User: The target is a response regulator from Bacteroidia: MADENNTLLYVDDESINLMLFDKLFSKNYNVITAESGFKALDLMQKHPEIKLIFSDMKMPEMNGIEFIKKAQQQYSDKCYYIISGYEINDEIDEALTKGLISDYFKKPFNMVELNNAIQKNLEQ
The starting nanobody, numbered sequentially, is: QVQLVESGGGLVQAGGSLRLSCAASGRTSSIFIMGWFRQAPGKEREIVGAIILAMSAVYYADSVRGRVTISRDYAQNTVYLQMNSLKPEDTAVYYCAATADDDVGGLEEPGAYDYWGQGTQVTVSS
Where do they meet?

Advisor: The binder's CDR2 runs along the target's K107–N110 loop and M111, making backbone hydrogen bonds. CDR1, CDR2 and CDR3 also touch the helical face from target I16 to L24. All structures and binding changes here are computed, not measured. Each mutant is compared with the baseline, the best design so far.

User: What would you expect from the binder edits I52A and A54F?

Advisor: Expect much weaker binding. In CDR2, I52 rests against target L24 and M111, while A54 grazes I16, N17 and L20. The mutant has no reliable pose, so lost packing and added bulk are both possible causes.

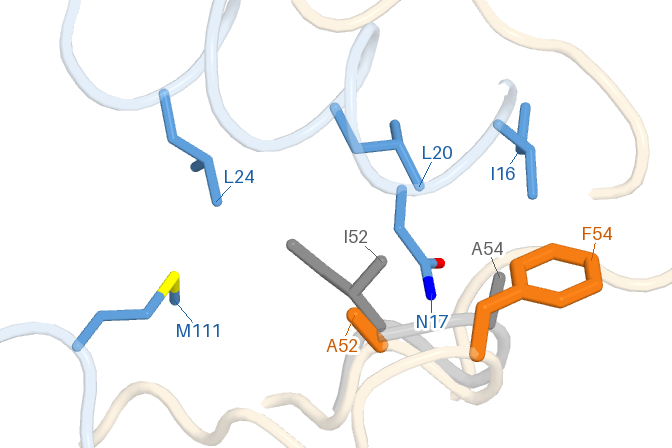
I52A and A54F on the earlier pose near target I16, L20, L24 and M111, with old side chains gray, new ones orange and target residues blue. Here and below, any dashes link polar atoms that lie close in one sampled model; the text follows the consensus of the predictions, so the two can differ.

User: Would I regret ordering I51V with A57V?

Advisor: Probably; predicted binding gets far worse. In CDR2, I51 only brushes target P108, but A57 sits against F109 and M111. No convincing pose emerges. Branching beside the hydrogen-bonded backbone could be awkward, though neither edit is isolated.

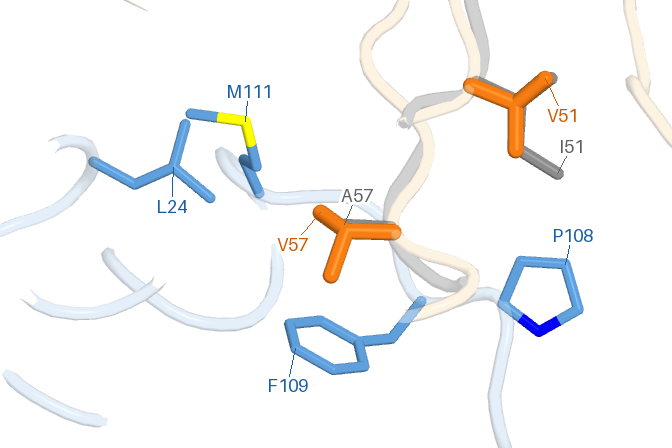
I51V and A57V near target P108, F109 and M111.

User: Do A57E and L107Y cost us anything?

Advisor: Yes, a large predicted loss, with no dependable pose. Binder L107, in CDR3, only skims target M111. A57E puts a charge beside nonpolar F109 and M111, a plausible but unconfirmed cause.

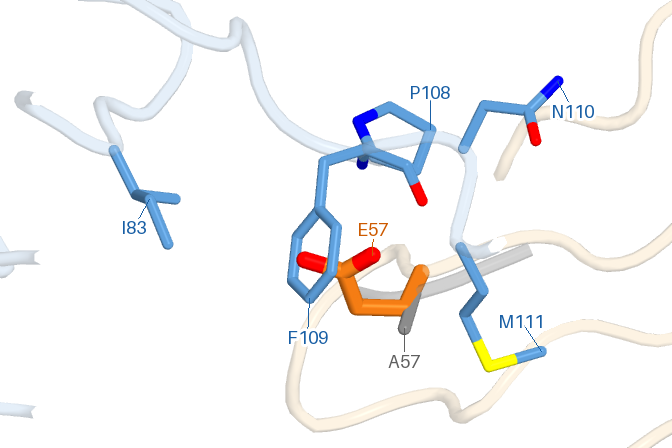
A57E on the earlier pose near target F109 and M111.

User: Is S56Q deleterious?

Advisor: No, it is predicted to help, and joins the baseline. Both side chains lie against target K107 and P108, and the backbone bond to F109 persists. Longer glutamine may cover that loop better, but the contacts don't explain the gain.

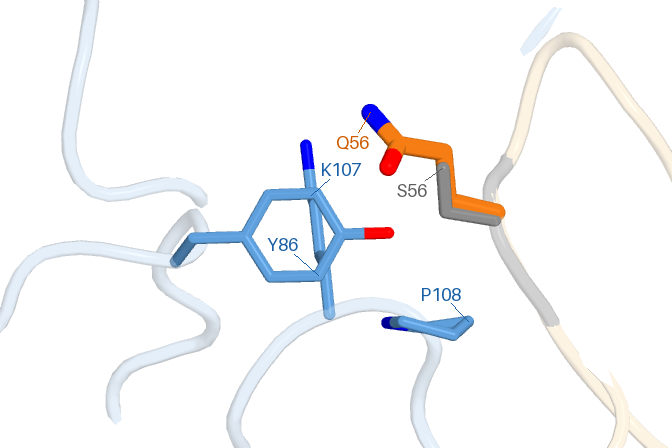
S56Q near target Y86, K107 and P108.

User: If F32Y and V104K were the only differences from the baseline, would binding stay the same?

Advisor: No, predicted binding drops sharply. Y32 in CDR1 still touches target I16. In CDR3, V104 lies against target K23 and L24, whereas K104 hardly reaches K23. Binder D102 loses its salt bridge to K23, and M55 trades target L24 for N17. A positive charge may suit this spot poorly, although F32Y could contribute.

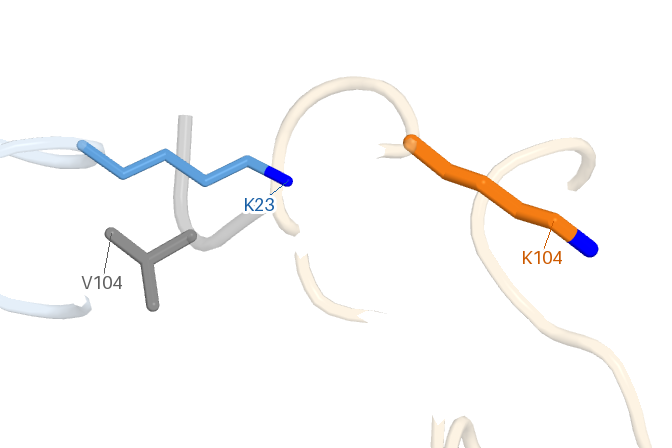
V104K near target K23, with the old binder laid onto the new pose.

User: What would you anticipate from Q56N with V58Y?

Advisor: A steep predicted decline, with no credible pose. Q56 covers target K107 and P108. V58 touches P108 and N110, and its backbone bonds to F109 and M111. Shortening one side chain or enlarging the other might upset this pairing.

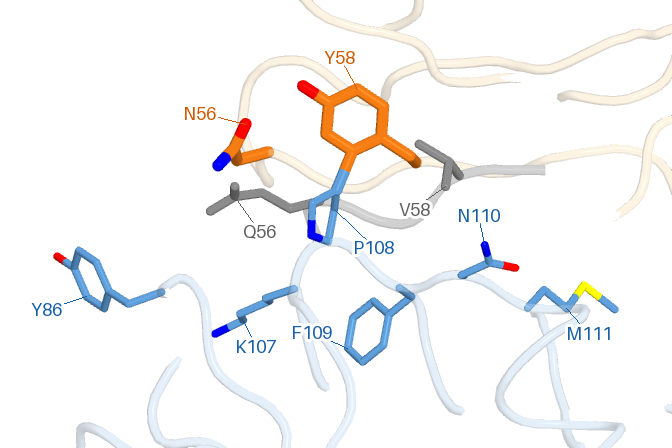
Q56N and V58Y along target K107 to M111.

User: What should I expect from Y59I and D102S?

Advisor: Weaker binding is predicted. In CDR2, Y59 touches target M111 and V112; isoleucine keeps only M111. D102 touches target M19 and forms a hydrogen bond and salt bridge with K23; serine merely grazes L20. Binder I51 gains packing on P108, but either loss could outweigh that.

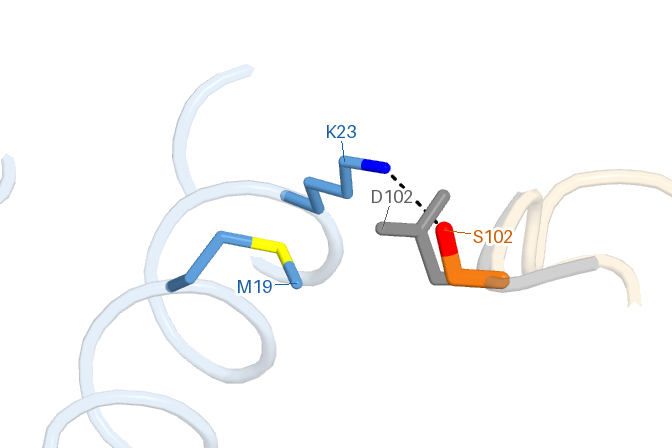
D102S near target M19 and K23.

User: Would I regret A57V with V104I?

Advisor: Probably; modelled binding is far worse. A57's contacts with target F109 and M111, and V104's with K23 and L24, give way to an uncertain pose. A57V recurring casts suspicion on it without clearing V104I.

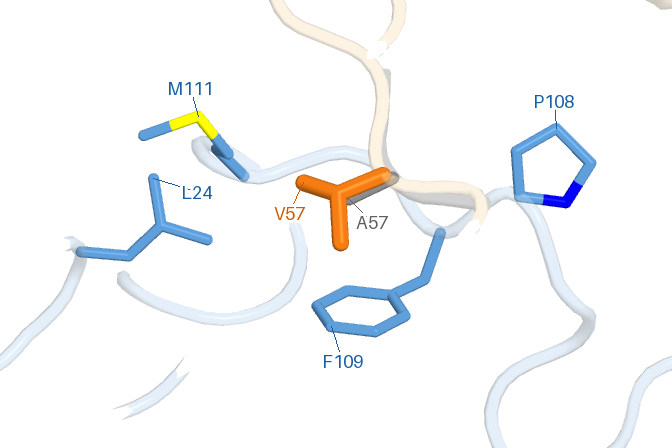
A57V near target L24, F109 and M111.

User: Do M55L and D102Q cost any binding?

Advisor: No, they bring a predicted gain, and both enter the baseline. Like methionine, L55 in CDR2 touches target L20, F21 and F109, but it gives up L24 and reaches Y10 and N17. Branched leucine may fit this largely hydrophobic pocket better. Q102 keeps M19 but loses the bonds to K23, so the salt bridge appears dispensable. Neither edit can take sole credit.

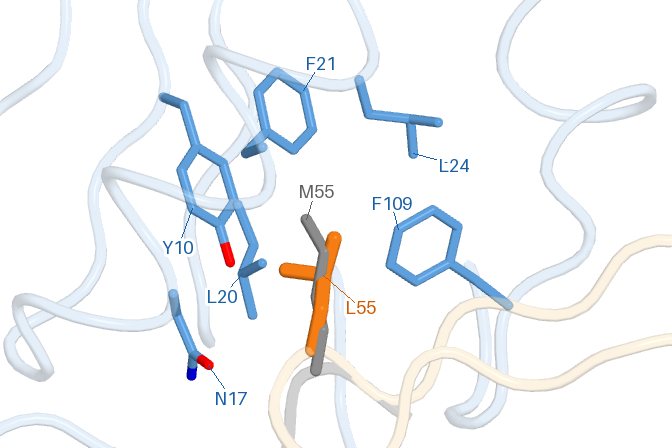
M55L among target Y10, N17, L20, F21, L24 and F109.

User: Is L55Y with V58M deleterious?

Advisor: Yes, severely in the prediction, leaving no trustworthy pose. Tyrosine may be too large for L55's pocket around target F21 and F109, or methionine may disturb V58's fit along P108 to M111.

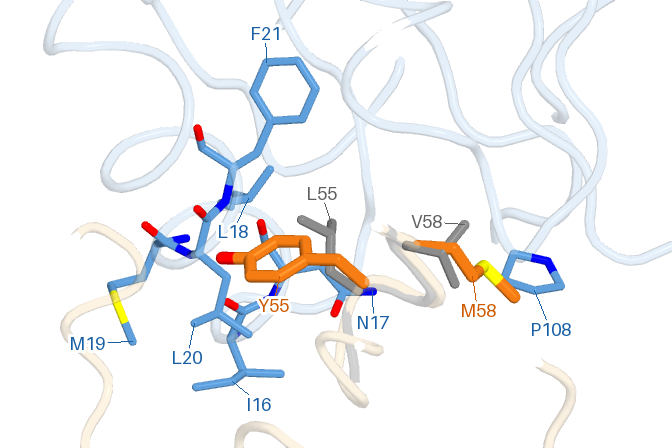
L55Y and V58M on the earlier pose near target N17, L20, F21 and P108.

User: With only Q102P and L107F changed, would binding stay the same?

Advisor: No, predicted binding increases, and both carry forward. P102 keeps target M19, while binder F107 adds L24 to its M111 contact. Binder F32 and V104 gain target L20, though A54 leaves I16 and V104 leaves K23. Proline may stiffen CDR3 and phenylalanine may cover more hydrophobic surface, but their shares are unknown.

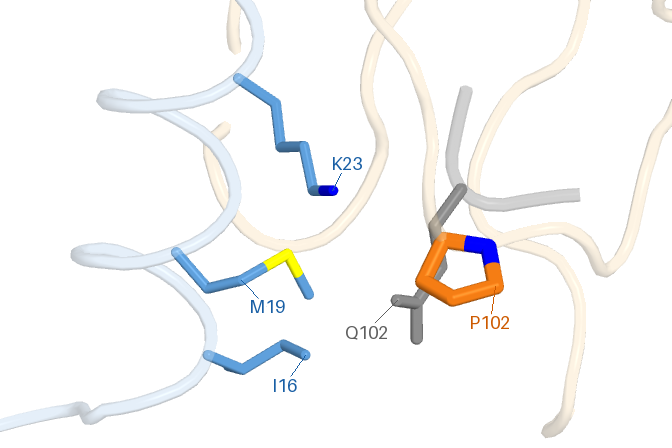
Q102P near target I16, M19 and K23.

User: What do you anticipate for L55R and D103P?

Advisor: A large predicted decline, in a different pose. R55 leaves leucine's pocket and touches target M19, while CDR3 position 103 moves from grazing K23 to touching P108. The pocket probably disfavors a charge, though proline could also reshape CDR3.

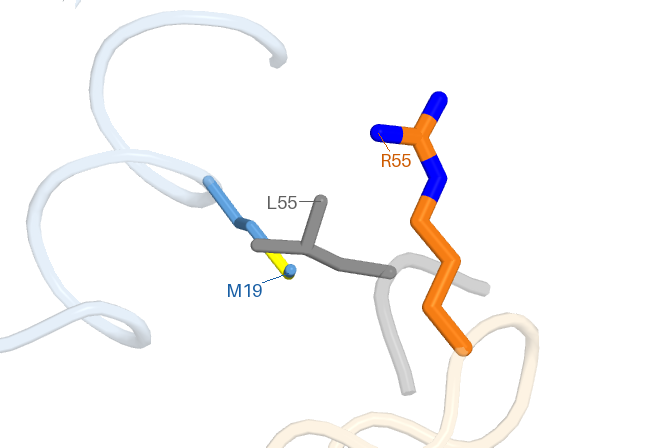
L55R near target M19, with the old binder laid onto the new pose.

User: What would you expect from Y59D?

Advisor: Expect much weaker binding. Y59 now rests on target V112, whereas aspartate touches M111. Binder F32 and V104 also lose target L20, and F107 loses L24. Swapping a ring for a short, charged group seems to loosen the wider interface.

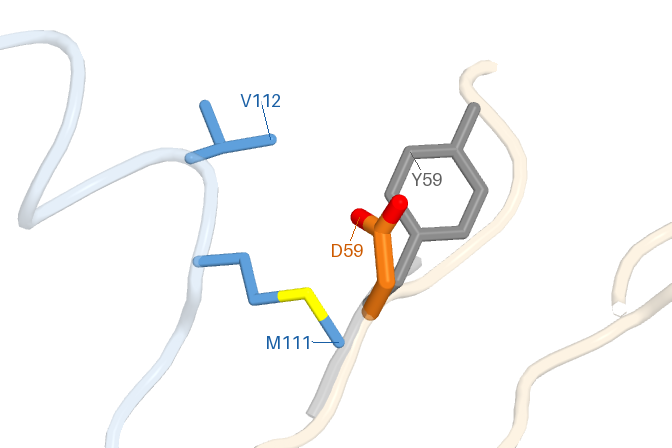
Y59D near target M111 and V112.

User: Is A57L an order I'd regret?

Advisor: Probably; predicted binding gets worse. Leucine keeps target F109 and M111 and reaches F25, but neighboring binder V58 loses P108. The extra bulk fits, apparently at the expense of the adjoining loop contact.

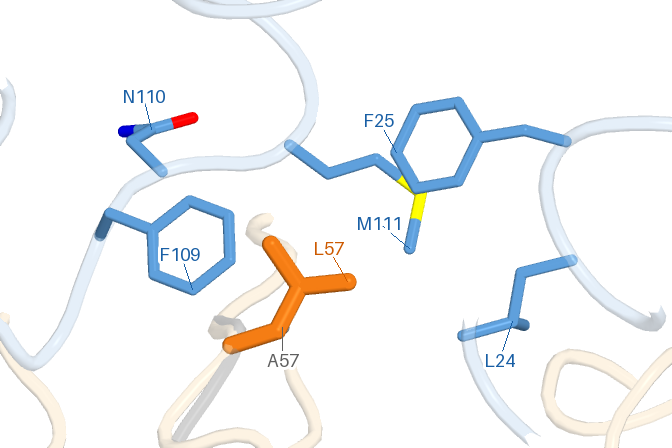
A57L near target F25, F109 and M111.

User: Does D103G cost us anything?

Advisor: Yes, predicted binding weakens. D103 only brushes target K23, and glycine makes no lasting contact. Binder V104 shifts from target L20 to K23, and F107 loses L24. Glycine's flexibility may unsettle CDR3.

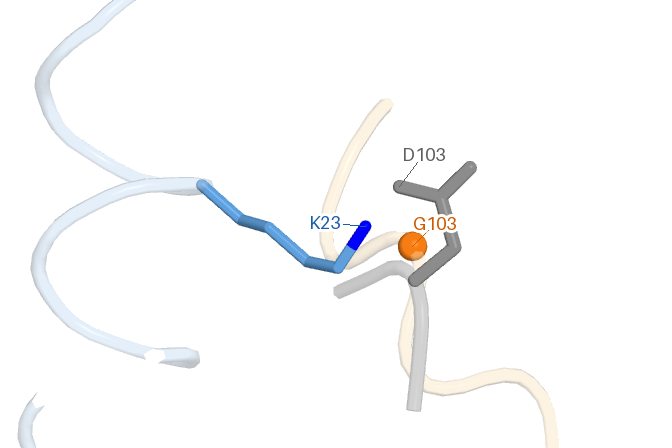
D103G near target K23.

User: Is Y59F deleterious?

Advisor: No, it is predicted to be about neutral, so the baseline keeps tyrosine. Both rings rest on target V112, suggesting the hydroxyl adds little.

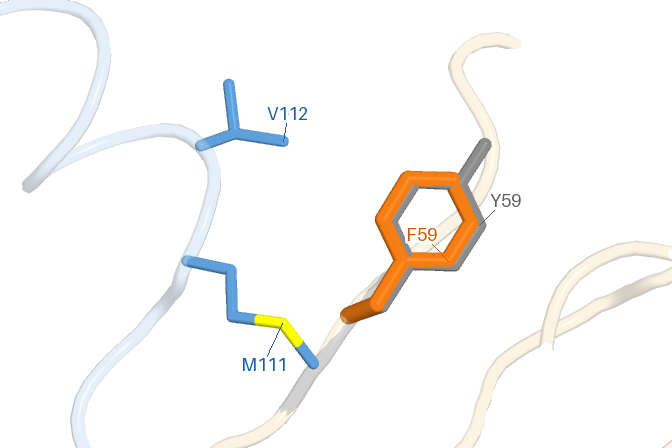
Y59F near target M111 and V112.

User: Which design comes out best?

Advisor: The one carrying M55L, S56Q, D102P and L107F, with a confidently modelled interface and far better predicted binding than the start: QVQLVESGGGLVQAGGSLRLSCAASGRTSSIFIMGWFRQAPGKEREIVGAIILALQAVYYADSVRGRVTISRDYAQNTVYLQMNSLKPEDTAVYYCAATADPDVGGFEEPGAYDYWGQGTQVTVSS

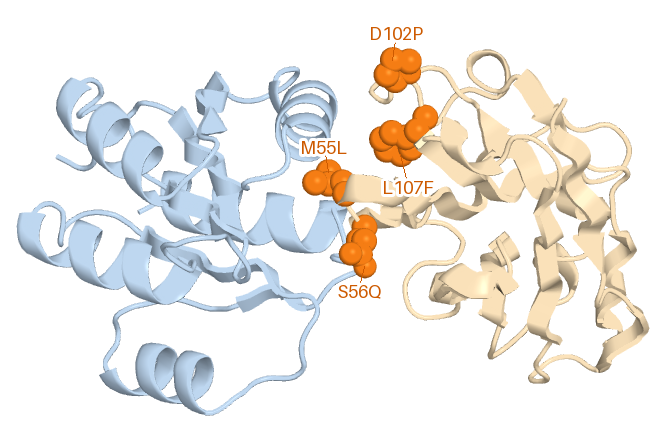
The final complex, target pale blue and binder pale orange, with side chains that differ from the start as orange spheres.

User: What does this target want from a binder?

Advisor: The predictions favor a CDR2 whose backbone, at 56 and 58, pairs with target F109 and M111. Around it, they favor leucine at 55 in the F21 and F109 pocket, glutamine at 56, small alanine at 57, valine at 58 and an aromatic ring at 59 against target V112.

They also favor nonpolar cover for target I16, M19, L20, L24 and M111, supplied by binder F32, I52, P102, V104 and F107. A salt bridge to target K23 appears unnecessary.

They disfavor enlarging binder 57, aspartate at 59 and glycine at 103. Charges at 55, 57 or 104, bulkier residues at 54, 55 or 58, and trimming I52 also look risky, though that evidence comes only from paired edits.